The starting design is an antibody Fv modelled against acylphosphatase from Roseburia.

Target: MEIRQHLNVYGRVQGVGFRYRAKRMADALELTGTVRNMEDGSVELEVQGDDRLIEEYIDRLCHSSYIFVSRIERCDREPVSEQDFRILDYY

Starting design: VH: QVQLVQSGAEVKKPGASVKVSCKASGYTFTFRFINWVRQAPGQGLEWMGWINPEDGDTNYAQKVQGRVTMTADTSTSTAYMDLRSLRSDDTAVYYCAREGYDRSSNVIVLSFVWGQGTTVTVSS VL: DIVMTQTPLSLSVTPGQPASISCKSSQSLLYNNRNTYLYWYLQKPGQPPQLLIYEASYRLSGVPDRFSGSGSGTDFTLKISRVEAEDVGIYYCMQALGRRFTFGQGTKVEIK

Computed backbone of the complex, before any changes:
């Protein structure tokens, strides 16, 4: 089933290659969405696609010697028309 | 269902080595770190280190640095902890614990799945 | 490594009475002025440790609201507002900063 999720990702997640990993994994699983760094040190992530692939995506994102995800807050969003996964600039 | 099944109890003499195994199932073995934690009789939990099964990277607690080697065999989904130069104060239950995330709510939070424990007794 | 110090190490509580456990870390567990890498576990007899409180003050889903965590920086407290028989076990604080975990010594809670 196609769904969209909004994720706020906390931990040692900025300056450690997390956004590029998020894009690489999303592209490999054919998921769409966005990722950006937030001023509070967290990462905001929206991901859309098959619900079982989104669960796999989250599992793979959390695995790294340099990236340490301590917590993710997630909620549902309405799916949108979207064709890729993009890294957005920090605001 | 995630499971970690550990090898059986060991009795060793001081100066020997012990190698405890931890066979994982129910998830992709290379996707999660395996931690080792021990608990001496009547004492608290003591973290020994972790291994990343994907690349073999390790990080050891200072107290056991130089005496411990943690390895992983991805073909059998099994992690190993090898503790050398055993002393009587190494007598403990040794646990493997997979790093994971609790997903029972809209919050995903660091958690562990624990093996059943392996009793290692070091006595003369 | 970060040292975690719990007090008391043992606590005998009359059923229905409150309990309080202190945990002090040798350095601040606050990361990026946002995340506090402090966790509370309960190890019931014959069971693996189970998570109660994450990031100092948040209850895991399914944990009774009689459990509460507080504190920041280096000083943390777990409170049980009314101790019940099922709360017996050893309570640990654990820090996770830098993915190098350390536990407090544990606090054994018993019913008297």
């Amino acid at each position: 089933m196609e769904i969209r999720q909004h994720l706020n990702v906390y931990g040692r997640v900025q300056g450690v290659g997390f956004r590029y990993r998020a894009k690489r994994m999303a592209d490999a699983l054919e998921l769409t969405g966005t990722v950006r760094n937030m001023e509070d040190g967290s990462v905001e992530l929206e991901v859309q696609g098959d619900d079982r692939l989104i669960e796999e995506y989250i599992d793979r994102l959390c695995h790294s010697s340099y990236i340490f995800v301590s917590r993710i807050e997630r909620c549902d969003r309405e799916p949108v028309s979207e064709q890729d996964f993009r890294i957005l600039d920090y605001y | 269902q995630v499971q970690l099944v550990q090898s059986g109890a060991e009795v060793k003499k001081p100066g020997a080595s012990v190698k405890v195994s931890c066979k994982a199932s129910g998830y992709t073995f290379t996707f999660r770190f395996i931690n080792w934690v021990r608990q001496a009789p009547g004492q608290g939990l003591e973290w020994m280190g972790w291994i990343n099964p994907e690349d073999g990277d390790t990080n050891y607690a200072q107290k056991v640095q130089g005496r411990v080697t943690m390895t992983a065999d991805t073909s059998t989904s099994t992690a190993y902890m090898d503790l050398r130069s055993l002393r009587s104060d190494d007598t403990a239950v040794y646990y493997c614990a997979r790093e994971g995330y609790d997903r029972s709510s809209n919050v995903i939070v660091l958690s562990f799945v624990w093996g059943q424990g392996t009793t290692v007794t070091v006595s003369s | 490594d970060i040292v975690m110090t719990q007090t008391p190490l043992s606590l005998s509580v009359t059923p229905g009475q409150p309990a309080s456990i202190s945990c002090k870390s040798s350095q601040s567990l606050l990361y990026n002025n946002r995340n506090t890498y402090l966790y509370w576990y309960l190890q019931k007899p014959g069971q693996p440790p189970q998570l109660l409180i994450y990031e100092a003050s948040y209850r895991l889903s399914g944990v009774p609201d009689r459990f509460s965590g507080s504190g920041s920086g280096t000083d943390f407290t777990l409170k049980i507002s009314r101790v019940e028989a099922e709360d017996v076990g050893i309570y640990y604080c654990m820090q996770a900063l830098g993915r190098r975990f350390t536990f407090g010594q544990g606090t054994k809670v018993e019913i008297k």

Numbering runs sequentially along each chain, not by an antibody scheme. Heavy CDR-H1 and CDR-H2 gather around the target's H63–S65 loop, while CDR-H3 pairs backbone to backbone with target strand residues S70, I72 and R74 and reaches E55 and D59 on the neighbouring helix. The light chain covers target Y10–R12, F68 and R71.

Each effect below rests on how a structure prediction model scores the interface, so structures and outcomes alike are computed, not measured. The starting design is the first lead.

## Candidate 1

What does heavy R32S do?

Prediction: It is far superior by the score and becomes the current lead. Arginine formed a salt bridge and other contacts with target D59; serine keeps only the backbone hydrogen bond to target H63. Lost contacts do not explain a gain, but the long side chain may have been crowded here.

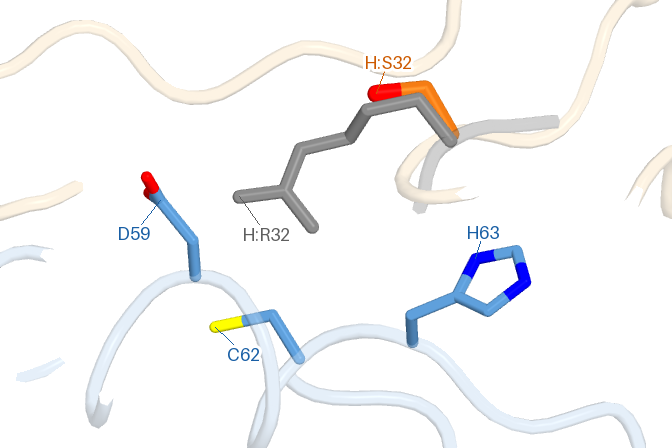
Heavy R32S beside target D59, C62 and H63, with the old side chain gray, the new one orange and target residues blue. These views use one predicted model apiece and draw its polar contacts as dashes; the text goes by what most predictions agree on, which may be fewer bonds.

## Candidate 2

How does light R99Y fare?

Prediction: Predicted binding is much weaker, and the lead stands. Both residues lie against target F68, but only arginine hydrogen-bonds to the backbone of target S64 and I67. A ring apparently cannot replace a flexible donor that reaches into this loop.

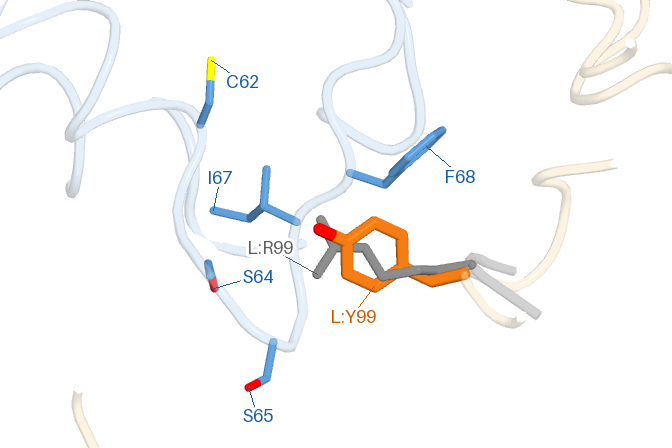
Light R99Y with target S64, S65, I67 and F68.

## Candidate 3

What follows from light G98D?

Prediction: The score is essentially unchanged, so the swap is not kept. Glycine only grazed target R12, and aspartate finds no lasting partner. Light R99 loses its bond to target I67, suggesting that this one bond is dispensable.

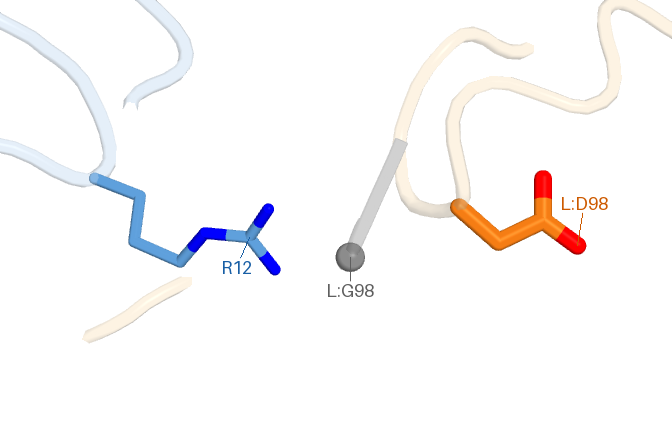
Light G98D near target R12.

## Candidate 4

What happens with heavy E54N, heavy Y101V and light Y58F together?

Prediction: The candidate is far inferior to the current lead. Heavy 54 gives up its hydrogen bond and packing with target H63. Valine at heavy 101 still touches target C62 but loses both packing and a hydrogen bond at V69, and light 58 loses a faint contact with target R71. No single swap can be blamed.

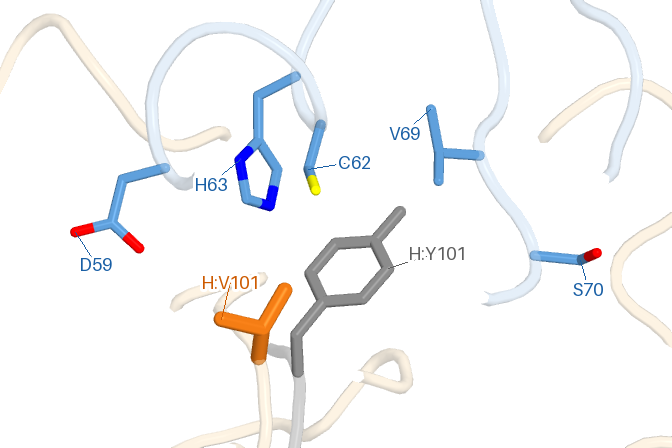
Heavy Y101V with target C62, H63 and V69.

## Candidate 5

What about heavy Y101W?

Prediction: It scores about level, and tyrosine stays. Tryptophan preserves the packing against target C62 and V69 without the hydrogen bond to V69's backbone. Aromatic bulk therefore seems to count for more than the hydroxyl.

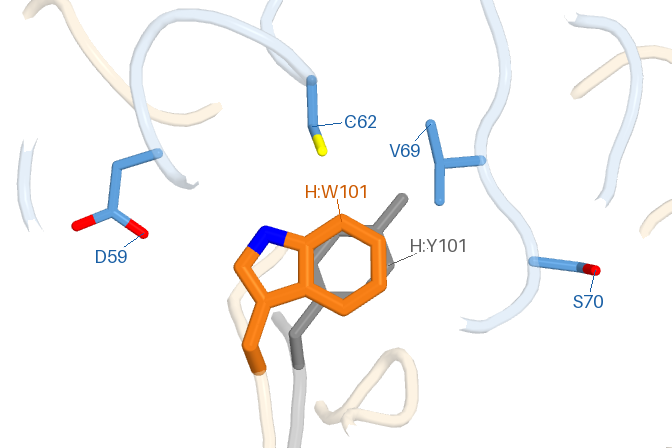
Heavy Y101W with target C62 and V69.

## Candidate 6

How do light Y31L, Y37M and R99I do in combination?

Prediction: They weaken predicted binding and are dropped. Leucine keeps target G11 but lets go of R12. Methionine keeps target F68 and S70 but loses the hydrogen bond to R12's backbone, and isoleucine loses arginine's hold on target S64, I67 and F68. New hydrogen bonds from light N32 and L97 to target G11 and R12 apparently do not compensate.

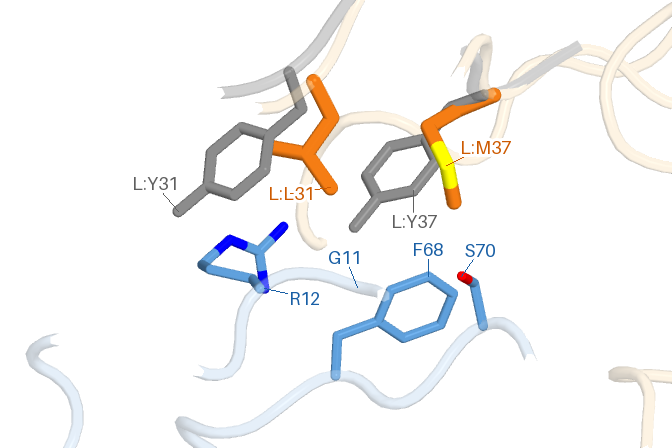
Light Y37M and Y31L with target G11, R12, F68 and S70.

## Candidate 7

What is the effect of heavy N52Y?

Prediction: By the score it is far inferior, so asparagine remains. Asparagine hydrogen-bonded to target H63 and S65 and nestled against H63; tyrosine manages only a bond to H63's backbone. Heavy T30 and F33 also lose contacts with H63, and light R99 its bond to target S64. The ring probably disturbs the fit around the whole loop.

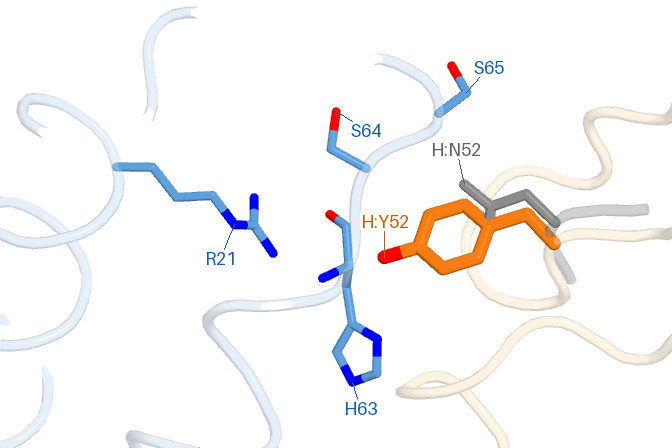
Heavy N52Y with target H63, S64 and S65.

## Candidate 8

Where does light Y31F leave the design?

Prediction: Predicted binding holds steady, and the lead is unchanged. Phenylalanine covers target G11 and R12 as tyrosine did, so the ring appears sufficient in this setting.

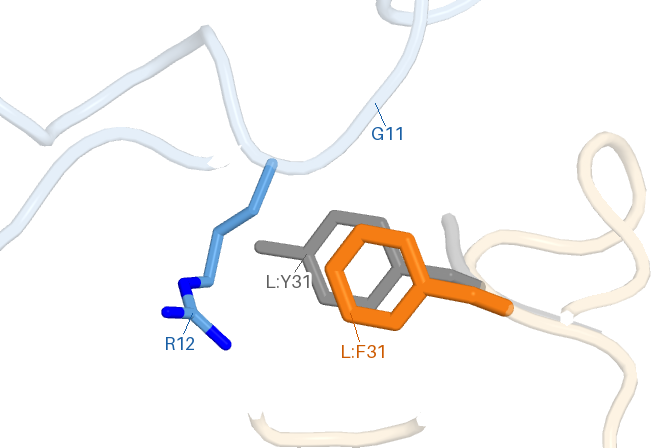
Light Y31F with target G11 and R12.

## Candidate 9

What does the framework swap light Y54L bring?

Prediction: It is superior by the score and takes over as the current lead. Tyrosine had only brushed target R71 in the previous lead, whereas leucine rests against it. Light Y58 now also meets R71, light Y39 meets target F68, and light Y31 hydrogen-bonds to the backbone of target Q14. The smaller hydrophobic side chain may let the light chain settle closer.

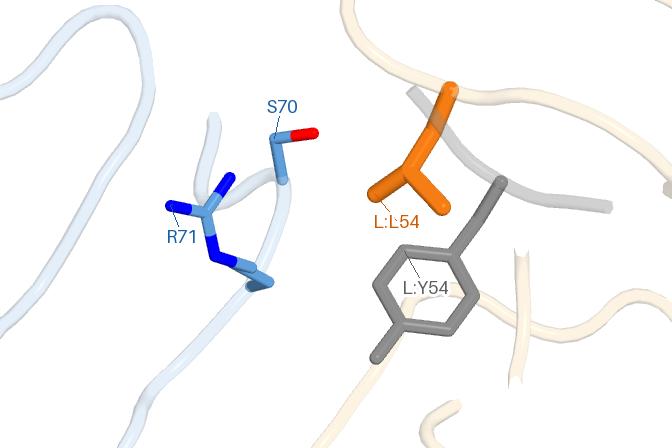
Light Y54L with target S70 and R71.

## Candidate 10

How do heavy S32Y, heavy N106T and light F101Y fare together?

Prediction: Predicted binding is weaker, and this set is not adopted. Heavy 32 trades a faint touch on target H63 for a hydrogen bond to D59. Heavy 106 keeps its backbone pairing with target R74, and light 101 newly reaches target F68. These contacts do not explain the loss, though renewed bulk at heavy 32 would fit candidate 1.

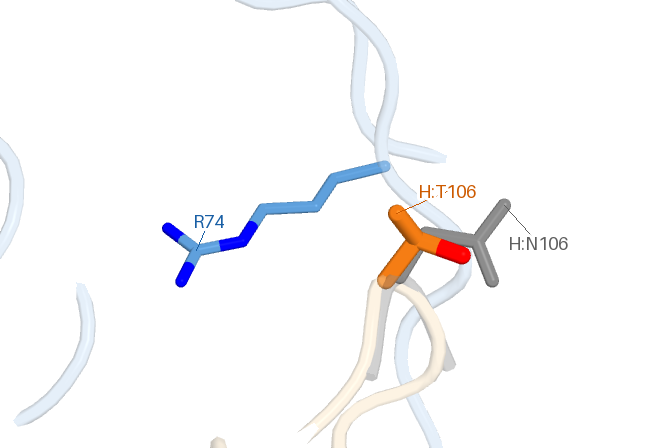
Heavy N106T beside target R74.

## Candidate 11

What about heavy N106T, heavy F112W and light F101Y?

Prediction: This combination is superior by the score, and all three swaps enter the current lead. Threonine retains the backbone pairing with target R74, light Y101 just reaches target F68, and heavy 112 has no lasting target contact before or after. Heavy S104 gains a backbone hydrogen bond to R74, while heavy N52 stops packing against target H63. The difference from candidate 10 could come from keeping heavy S32, adding heavy W112, or both.

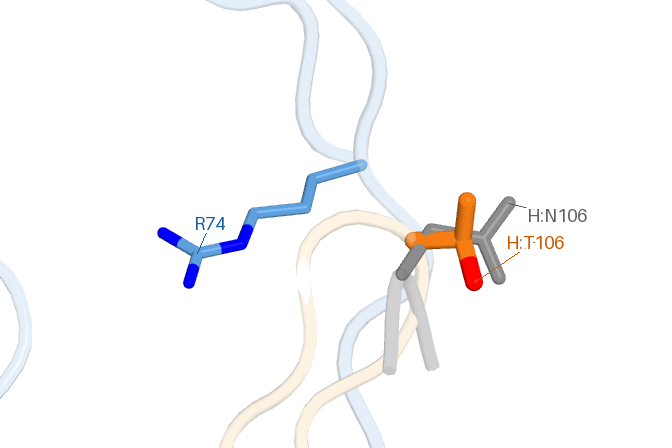
Heavy N106T with target R74.

## Candidate 12

What does light Y58R do?

Prediction: It is inferior to the current lead, which keeps tyrosine. Both side chains lie against target R71, but arginine puts one positive charge beside another, a likely penalty. Contacts shift elsewhere too, including loss of the bond from heavy S104 to target R74.

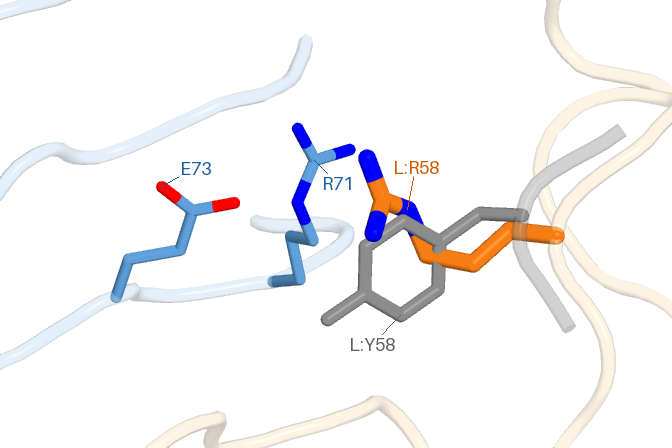
Light Y58R with target R71 and E73.

## Candidate 13

How does heavy S104T compare?

Prediction: The score shows no real difference, and serine stays. The hydrogen bond to target R74 comes from the backbone and survives, so the extra methyl group probably has little to do.

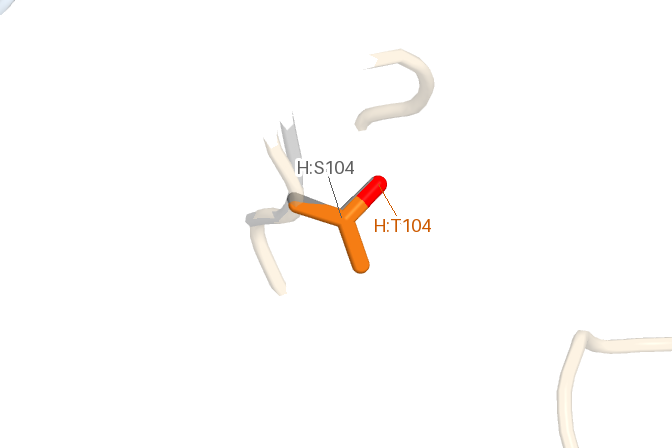
Heavy S104T, with no target residue close enough to be drawn.

## Candidate 14

What comes of heavy D57N with light R34P and Y58R?

Prediction: Weaker binding is predicted, so the lead holds. Heavy 57 only skims target S65 either way. Proline at light 34 removes a positive charge near target R71 but abandons the packing on target Y10, while arginine at light 58 brings another charge beside R71. Light Y58R was unfavorable alone and may be enough to explain the result.

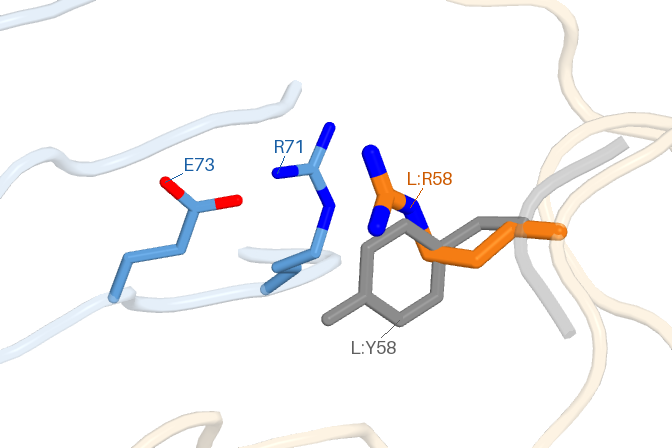
Light Y58R beside target R71 and E73.

## Candidate 15

What happens with heavy N52D, R103P and S105E?

Prediction: The score rates this candidate far inferior, and it is discarded. Aspartate keeps the hydrogen bond to target H63, and position 105 stays at the fringe of target R74. Proline forfeits arginine's salt bridges to target E55 and D59 and its packing on I58. That is the likeliest cause, though it is not isolated.

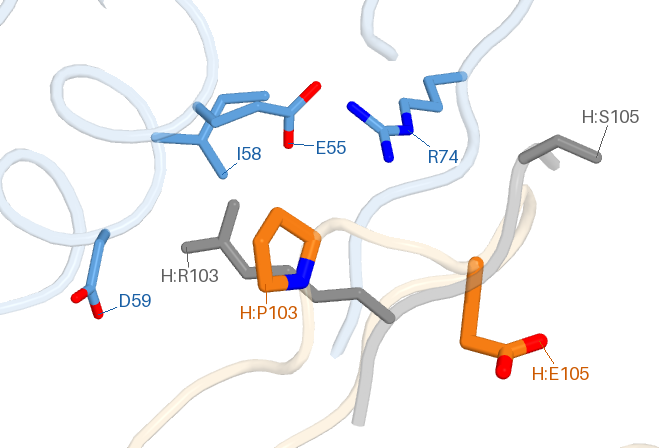
Heavy R103P and S105E with target E55, I58, D59 and R74.

## Candidate 16

How do heavy S32Y, heavy N52D and light R99G perform?

Prediction: Predicted binding becomes much weaker, leaving the lead in place. Tyrosine makes only glancing contact with target D59 and H63, and aspartate still bonds to H63. Glycine erases the hydrogen bonds to the backbone of target S64 and I67. This echoes candidate 2, although the heavy swaps may contribute.

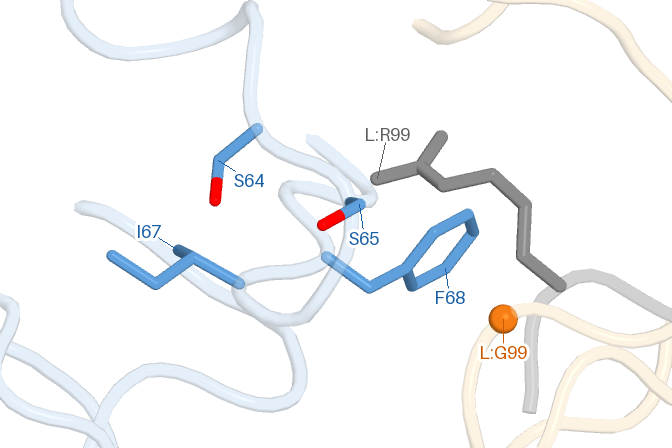
Light R99G with target S64, S65, I67 and F68.

## Candidate 17

What results from heavy W50E, Y101N and R103L?

Prediction: The trio is far inferior by the score and is not kept. Position 50 loses a marginal contact with target S65, and asparagine gives up tyrosine's snug fit on target C62 and V69. Leucine lies against target E55, I58 and D59 but cannot form salt bridges. Heavy T30 and N52 also lose their bonds to target H63, so the cost may have several sources.

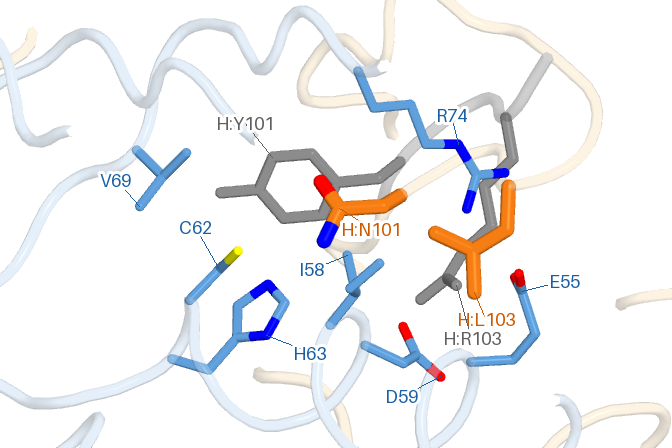
Heavy R103L and Y101N with target E55, I58, D59, C62 and V69.

## The resulting design

Candidate 11 is the best overall, carrying heavy R32S, N106T and F112W with light Y54L and F101Y. It is far superior to the start by the score, and its interface is modelled with confidence.

Final design: VH: QVQLVQSGAEVKKPGASVKVSCKASGYTFTFSFINWVRQAPGQGLEWMGWINPEDGDTNYAQKVQGRVTMTADTSTSTAYMDLRSLRSDDTAVYYCAREGYDRSSTVIVLSWVWGQGTTVTVSS VL: DIVMTQTPLSLSVTPGQPASISCKSSQSLLYNNRNTYLYWYLQKPGQPPQLLILEASYRLSGVPDRFSGSGSGTDFTLKISRVEAEDVGIYYCMQALGRRYTFGQGTKVEIK

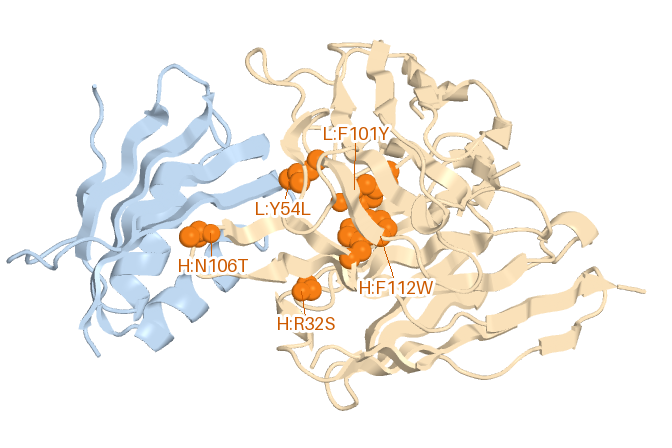
The final complex, with the target pale blue, the binder pale orange and side chains that differ from the start as orange spheres.

## What this target wants

Around the target's H63–I67 loop, the predictions favor a small residue at heavy 32, a compact hydrogen-bonding one at heavy 52, and arginine at light 99 to reach the target backbone. Along the helix, they favor an aromatic at heavy 101 over target C62 and V69. They also point to arginine at heavy 103 for target E55 and D59, although it was only replaced alongside other swaps.

The target's S70–R74 strand is held by backbone bonds from heavy 104, 106, 108 and 110, with serine or threonine equally acceptable at 104. Target R71 is best served by uncharged packing from light L54 and Y58, alongside the salt bridge from light E55. A ring at light 31 suits target R12.

The predictions argue against arginine at heavy 32 or light 58, and against tyrosine at heavy 52 or light 99. More contacts are not automatically better: the one large gain came from a swap that removed a salt bridge.